# A minibinder against the acyl-CoA thioester hydrolase YbgC

The starting design was a 63-residue minibinder that laid its first strand and two helices against YbgC, an acyl-CoA thioester hydrolase from Alphaproteobacteria. All structures and effects on binding described here were computed, not measured.

Target sequence: MTHRLPIRVYYEDTDMAGIVYYANYLKFIERGRTEFVRELGVDQRQLKEDEGIVFAVRHVDADYLGSAKFDDMLSVETTIETITGVRLVFRQDVRRDGDLLFTALVTIVAINEAGAPARLPANIRRKLH

Starting binder sequence: SSELYMRIKLDAENIPLFFKFAEKLRRENNASSPEESRRAQAFAILAFGKKFGFEVEIFERER

Predicted starting complex, target first:
């Protein structure tokens, strides 16, 4: 299952040369993850309030393959690569008109109030079935 | 389309440093063209990764 989030590039996303700066791709894909997790039925605010659980990024492997510029319409495409009881690995691609500009593997862990690993929400764990 | 590619690997401890560095680089970058900016950003990030111990690789391909 691939989640797609459309993102328009604005001037605030670009440098003086008119291209999206490298770190901003990580912000785009964070939005993609947030919306994908929401669509899976996980309310992160409520999860924190009720169970004290938050998601943290543990690791990012990323390839920067091309440049986006002002007014491009991008697609942030998110899939689940791996699920365990406590870890999620997302594959996240950023495309413009089908052309791959950026690809990443993002490792997420669920952590409790003590900062220790916690079980992923049941809504996400059901994707193992 | 750029011919320059960059690969990075960031652990949790490096991610905040990367964001802080990248934002500073954006504000201070004086590149006059997209290609110049891609190169300047990539090589600056490579140097930063060597200093702080996260992996960065730069590849150049003819296109």
């Amino acid at each position: 299952m691939t989640h797609r989030l459309p993102i328009r590039v604005y001037y605030e996303d670009t440098d003086m040369a008119g291209i999206v700066y490298y770190a901003n791709y990580l912000k785009f894909i964070e939005r993609g993850r947030t919306e994908f997790v929401r669509e899976l039925g996980v309310d992160q605010r409520q999860l924190k309030e009720d169970e004290g659980i938050v998601f943290a990024v543990r690791h990012v492997d990323a390839d920067y393959l091309g440049s986006a510029k002002f007014d491009d319409m991008l697609s942030v495409e998110t899939t689940i690569e791996t699920i365990t009881g406590v870890r999620l690995v997302f594959r996240q691609d950023v495309r413009r008109d089908g052309d791959l500009l950026f690809t990443a593997l993002v490792t997420i862990v669920a952590i409790n109030e003590a900062g220790a690993p916690a079980r992923l929400p049941a809504n996400i764990r059901r994707k193992l079935h | 389309s750029s011919e320059l590619y960059m690969r990075i690997k960031l652990d949790a401890e490096n991610i905040p440093l990367f964001f802080k560095f990248a934002e500073k680089l954006r504000r201070e970058n004086n590149a006059s063209s997209p290609e110049e900016s891609r190169r300047a950003q990539a090589f600056a990030i490579l140097a930063f990764g060597k200093k702080f111990g996260f992996e960065v690789e730069i590849f150049e391909r003819e296109r």

The binder's first strand paired with a target strand. Binder Met6, Ile8, Leu10 and Ala12, the last at the start of the first helix, formed backbone hydrogen bonds with target Tyr64, Ala62, Val60 and Arg58, respectively. Beside this seam, the binder's helices covered a patch formed by target Tyr21, Tyr22, Ala23, Leu26 and Lys27, and reached the target loop around Asp15. Each variant was made from the best design so far, the incumbent, and compared with it.

## Leu10 to Ser and Arg38 to Gln

Binder Leu10 hydrogen-bonded through its backbone to target His59 and Val60, while Arg38, in the second helix, lay against target Gly66 and bonded to Ser67. The paired swaps were predicted to reduce affinity sharply, and the starting design was retained.

The variant could not be placed on the target with confidence. Serine favors strands less than leucine does, and glutamine lacks arginine's reach and charge, so either swap or both could have been responsible.

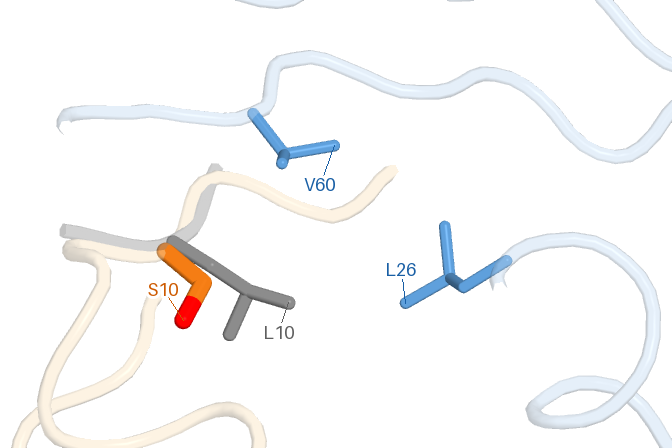
Binder Leu10 to Ser near target Leu26 and Val60, with the old side chain in gray, the new one in orange and target residues in blue. Dashes in these pictures mark polar contacts in a single prediction; the text counts only contacts that most of the models share.

## Ala22 to Met

Binder Ala22, in the first helix, rested on target Ala23. With methionine there, modelled binding held about steady, and the incumbent stayed.

The longer side chain also reached target Tyr21 and Tyr22, but binder Glu23 lost its hydrogen bond to Tyr21, and Arg26 lost contact with target Thr14 and Asp15. Gains and losses may have cancelled.

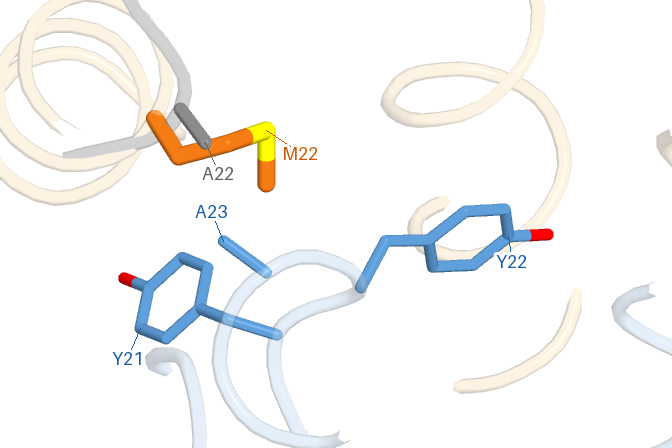
Binder Ala22 to Met beside target Tyr21, Tyr22 and Ala23.

## Gln41 to Phe

From the second helix, binder Gln41 lay against target Tyr21 and Tyr22 and hydrogen-bonded to Asp15 and the Tyr22 backbone. The variant's predicted engagement with the target faded, and the swap was dropped.

Phenylalanine kept only the contact with Tyr22. An amide can donate and accept hydrogen bonds, and a phenyl ring probably left the target's polar groups here less well satisfied.

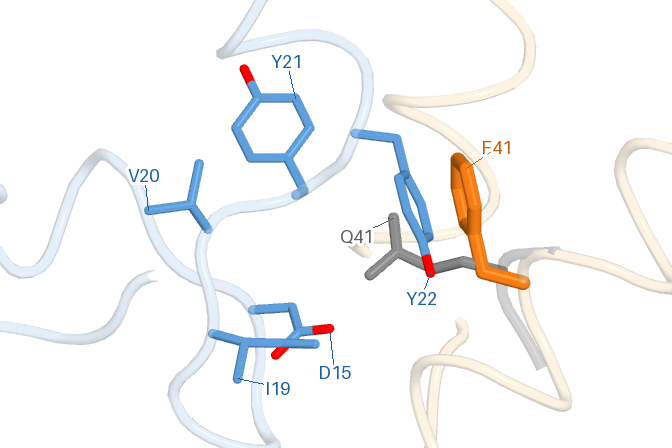
Binder Gln41 to Phe with target Asp15, Ile19, Val20, Tyr21 and Tyr22.

## Phe19 to Ala

Binder Phe19, in the first helix, spanned Ala23, Leu26 and Lys27 on a target helix. Set against the incumbent, the alanine variant was a weaker binder in the prediction and was not kept.

Alanine only grazed Ala23. A methyl group presumably could not replace the broad nonpolar cover that the ring gave this surface.

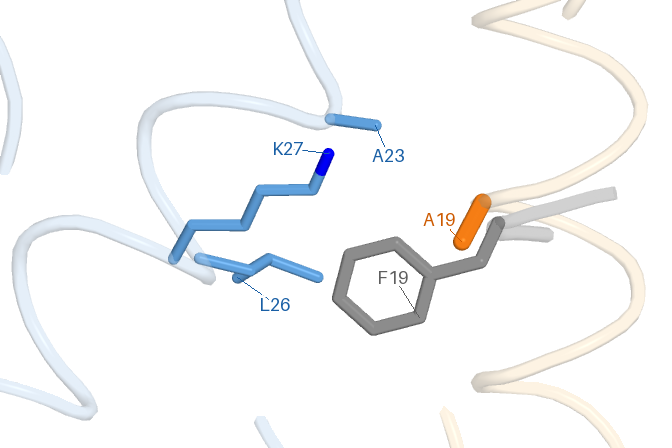
Binder Phe19 to Ala facing target Ala23, Leu26 and Lys27.

## Leu4 to Asp

Binder Leu4, early in the first strand, only brushed target Tyr22 and Tyr64. Aspartate was computed to be an affinity-reducing change, so leucine remained.

The new residue made no lasting target contact, and binder Glu23 and Gln41 lost interactions with target Tyr21. Aspartate is charged and a poor strand former, and it may have unsettled the edge of this aromatic patch.

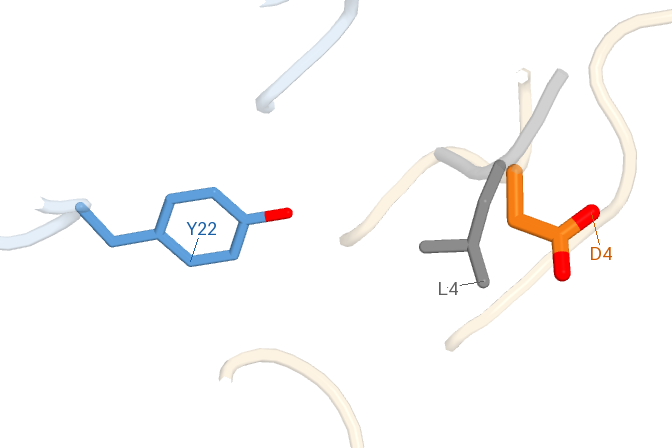
Binder Leu4 to Asp near target Tyr22.

## Ala42 to Leu

Binder Ala42, in the second helix, lightly touched target Tyr22. When leucine was tried, modelled binding dropped, and the incumbent stood.

Leucine pressed more fully on Tyr22, but binder Glu23 lost its bond to target Tyr21, and Arg26 came away from target Asp15. The added bulk may have displaced the binder's helices at a cost greater than the local gain.

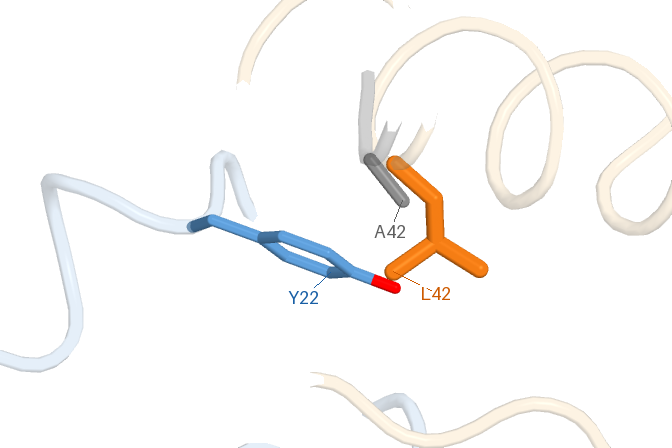
Binder Ala42 to Leu beside target Tyr22.

## Phe21 to Val

Binder Phe21, in the first helix, had no persistent contact with the target. The variant's predicted engagement intensified, and it became the incumbent.

Valine made no steady contact either, but its neighbors shifted. Binder Phe18 gained target Tyr22, Ala22 gained target Tyr21, and Arg38 bonded to the backbone of target Leu65, while binder Glu23 and Arg26 gave up hydrogen bonds. The benefit was probably indirect, with the smaller side chain letting the helix settle differently.

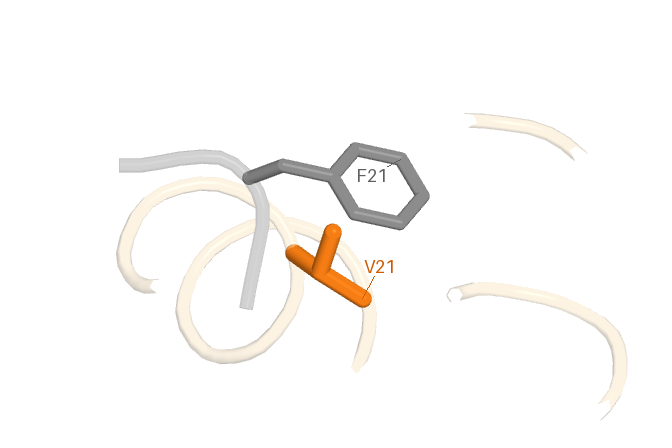
Binder Phe21 to Val, with no target residue near enough to be drawn.

## Ala31 to Pro

Binder Ala31, in the loop between the helices, skimmed target Ala17. Against the incumbent, the proline variant was a stronger predicted binder, and Pro31 was carried forward with Val21.

Proline nestled against target Asp15 and Ala17. Binder Asn30 now met target Met16, and Gln41 bonded to the backbone of target Val20, although binder Arg38 traded target Leu65 and Gly66 for packing against Ser67, and Ala42 eased off target Tyr22. Proline restricts its own backbone and may have held the loop in a shape that matched the target's.

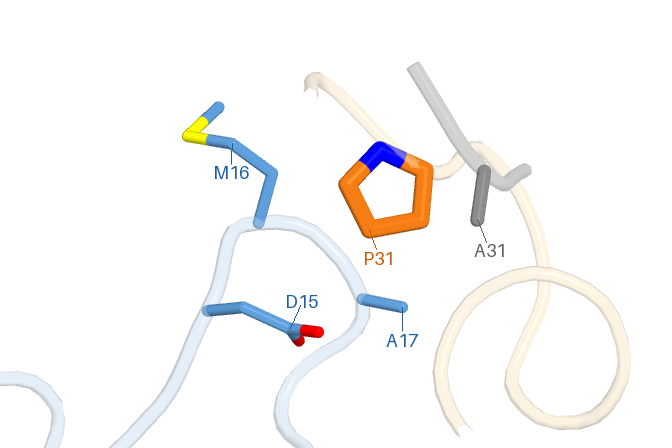
Binder Ala31 to Pro with target Asp15, Met16 and Ala17.

## Pro31 to Tyr and Arg38 to Asn

Binder Pro31 sat against target Asp15 and Ala17, and Arg38 against target Ser67. Together the swaps were predicted to be strongly affinity-reducing, and neither was kept.

Tyrosine made only glancing contact with Asp15, and the binder's links to target Met16 and Val20 disappeared. Asparagine formed hydrogen bonds with target Tyr22. A spoiled fit between the loops was a plausible cause, but the two swaps could not be separated.

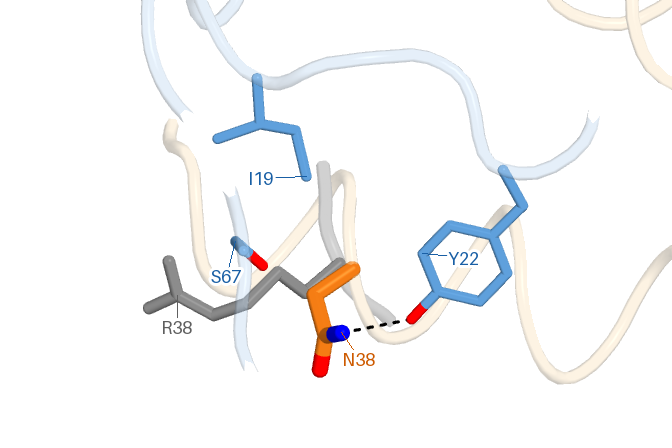
Binder Arg38 to Asn with target Ile19, Tyr22 and Ser67.

## Arg38 to Met

Binder Arg38, resting on target Ser67, was next changed alone. With methionine, computed binding stayed about level, and the incumbent kept its arginine.

Methionine made the same contact. This suggested that a long, flexible side chain was sufficient here and that the positive charge contributed little.

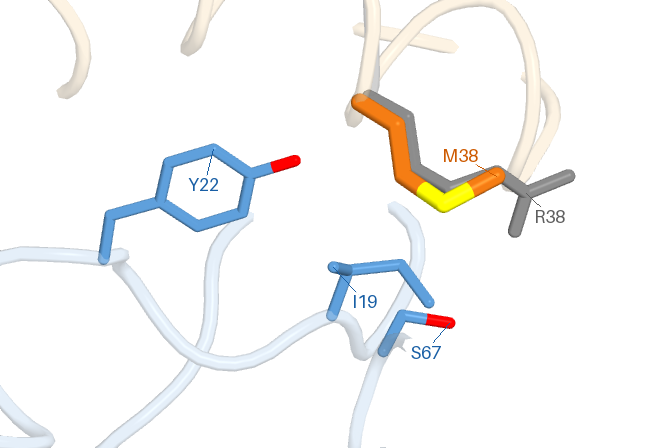
Binder Arg38 to Met with target Ile19, Tyr22 and Ser67.

## Ile8 to Val

Binder Ile8, in the paired strand, shared a backbone hydrogen bond with target Ala62 and leaned on Ala62 and Tyr64. Predicted engagement remained roughly steady, and the swap was not adopted.

Valine lost the packing but preserved the hydrogen bond. Both residues are beta-branched and suit strands, so backbone pairing seemed to matter more than the extra carbon.

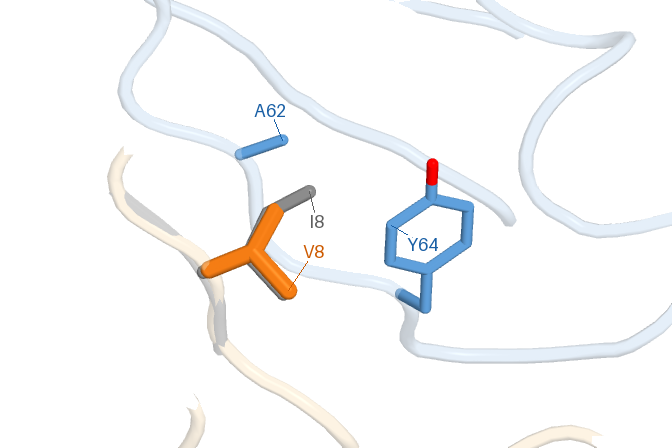
Binder Ile8 to Val beside target Ala62 and Tyr64.

## Tyr5 to Phe and Pro31 to Ile

Binder Tyr5, in the first strand, lay on target Leu65, while Pro31 met target Asp15 and Ala17. This variant was modelled as a weaker binder than the incumbent and was set aside.

Phenylalanine still covered Leu65, but isoleucine scarcely reached Ala17, and nearby binder contacts with target Met16, Ile19 and Val20 were lost. The resemblance to the Tyr31 variant pointed toward the loss of proline, although neither variant tested that alone.

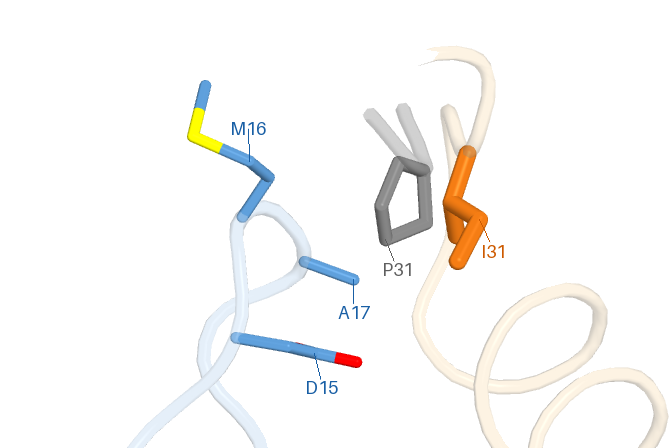
Binder Pro31 to Ile with target Asp15, Met16 and Ala17.

## Arg7 to His and Ile45 to Leu

Binder Arg7, in the first strand, formed a salt bridge with target Asp63, and Ile45, in the second helix, touched target Tyr22. The pair was about affinity-neutral in the prediction, leaving the incumbent in place.

Histidine hydrogen-bonded to target Asp61, Asp63 and the Ala62 backbone, and leucine stayed on Tyr22. The new bonds may have offset the loss of the salt bridge and of some packing at target Asp15, Met16 and Tyr21.

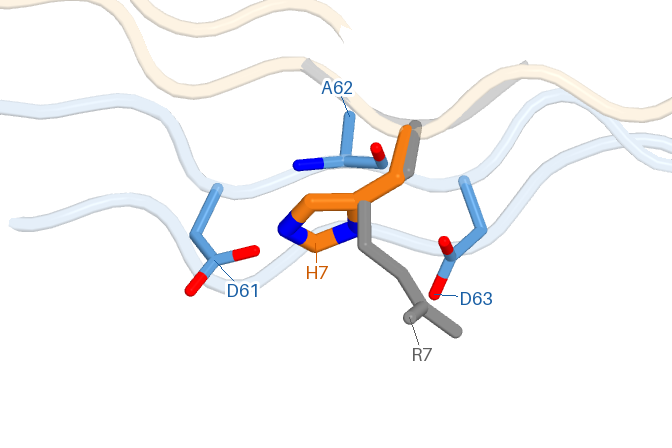
Binder Arg7 to His facing target Asp61, Ala62 and Asp63.

## Phe19 to Trp

Binder Phe19 still covered target Ala23, Leu26 and Lys27. When tryptophan was tried, modelled binding fell, and phenylalanine was retained.

Tryptophan touched the same residues, so the contacts did not explain the result. With alanine also disfavored, the site appeared to suit a side chain of about phenylalanine's size and shape.

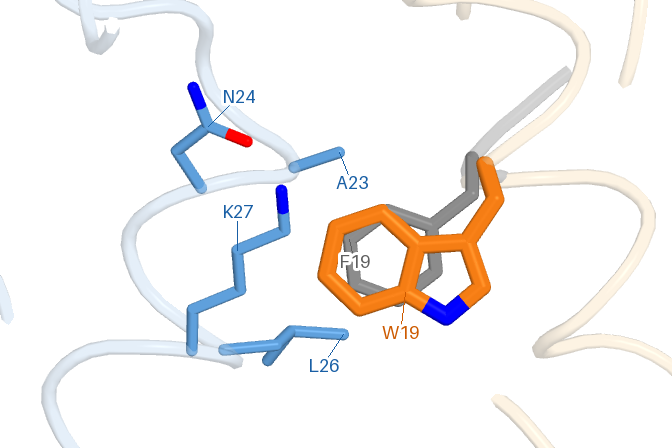
Binder Phe19 to Trp with target Ala23, Asn24, Leu26 and Lys27.

## Phe18 to Val and Phe59 to Thr

Binder Phe18, in the first helix, contacted target Tyr22, Ala23, Leu26 and Tyr64, whereas Phe59, in the second strand, had no stable target contact. Predicted engagement strengthened, and both swaps entered the incumbent.

Valine retained only Ala23, and threonine found no regular partner on the target. Binder Ile8 and Leu25 also lost packing against target Ala62 and Tyr21, respectively. These losses did not account for the gain. Removing bulky rings may have relieved crowding, but neither swap could be credited alone.

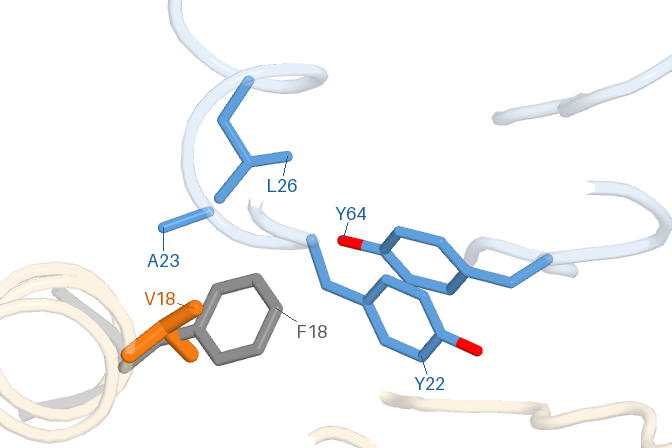
Binder Phe18 to Val with target Tyr22, Ala23, Leu26 and Tyr64.

## Ser2 to Thr

Binder Ser2, at the beginning of the first strand, made no sustained target contact. The threonine variant was predicted to be a roughly equivalent binder and was not taken up.

Threonine likewise stayed out of the interface, which probably explained why this conservative swap mattered little.

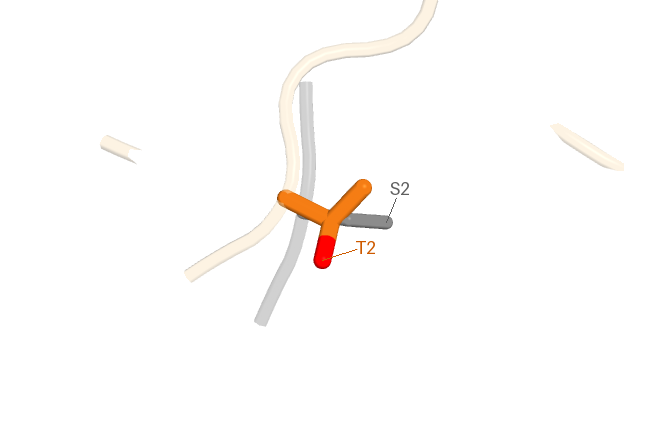
Binder Ser2 to Thr, with no target residue close enough to be shown.

## The final design

The best design carried Phe18 to Val, Phe21 to Val, Ala31 to Pro and Phe59 to Thr. Its predicted binding was far better than that of the starting design, and its interface was modelled with confidence.

Final binder sequence: SSELYMRIKLDAENIPLVFKVAEKLRRENNPSSPEESRRAQAFAILAFGKKFGFEVEITERER

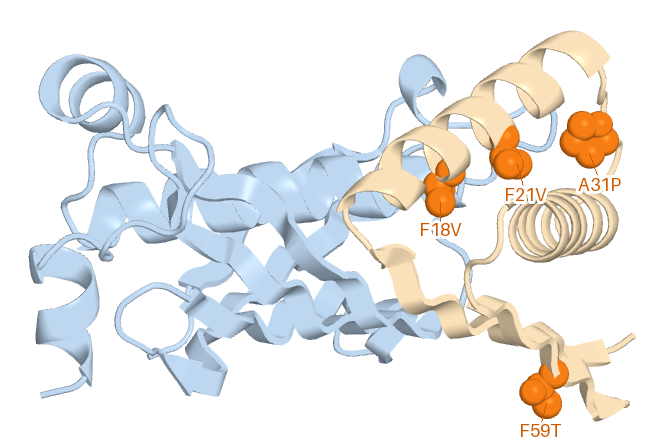
The final complex, with the target in pale blue, the binder in pale orange and the side chains that differ from the start as orange spheres.

## What this target wants from a binder

The predictions favored a binder that paired its backbone with the target strand from Arg58 to Tyr64, through binder positions 6, 8, 10 and 12. Side chains along this seam had some latitude. Isoleucine or valine served at position 8, and position 7 met target Asp63 with arginine or, in a paired swap, histidine.

The patch from target Tyr21 to Lys27 was more selective. Here the predictions favored phenylalanine at binder position 19, a hydrogen-bonding glutamine at 41 and a small residue at 42, with an aliphatic side chain at 45 resting on target Tyr22. Proline at binder position 31 suited the target loop from Asp15 to Ala17, and either arginine or methionine served at 38. Valine was preferred to phenylalanine at binder position 21, as was the combination of Val18 and Thr59 to the original rings.

The single swaps to avoid were alanine or tryptophan at binder position 19, phenylalanine at 41, leucine at 42 and aspartate at 4. Pairs that removed Pro31, or combined Ser10 with Gln38, were also disfavored. Extra contact was a poor guide on its own: the predictions favored a well-fitted loop, a preserved Phe19 and Gln41, and less aromatic bulk elsewhere in the first helix.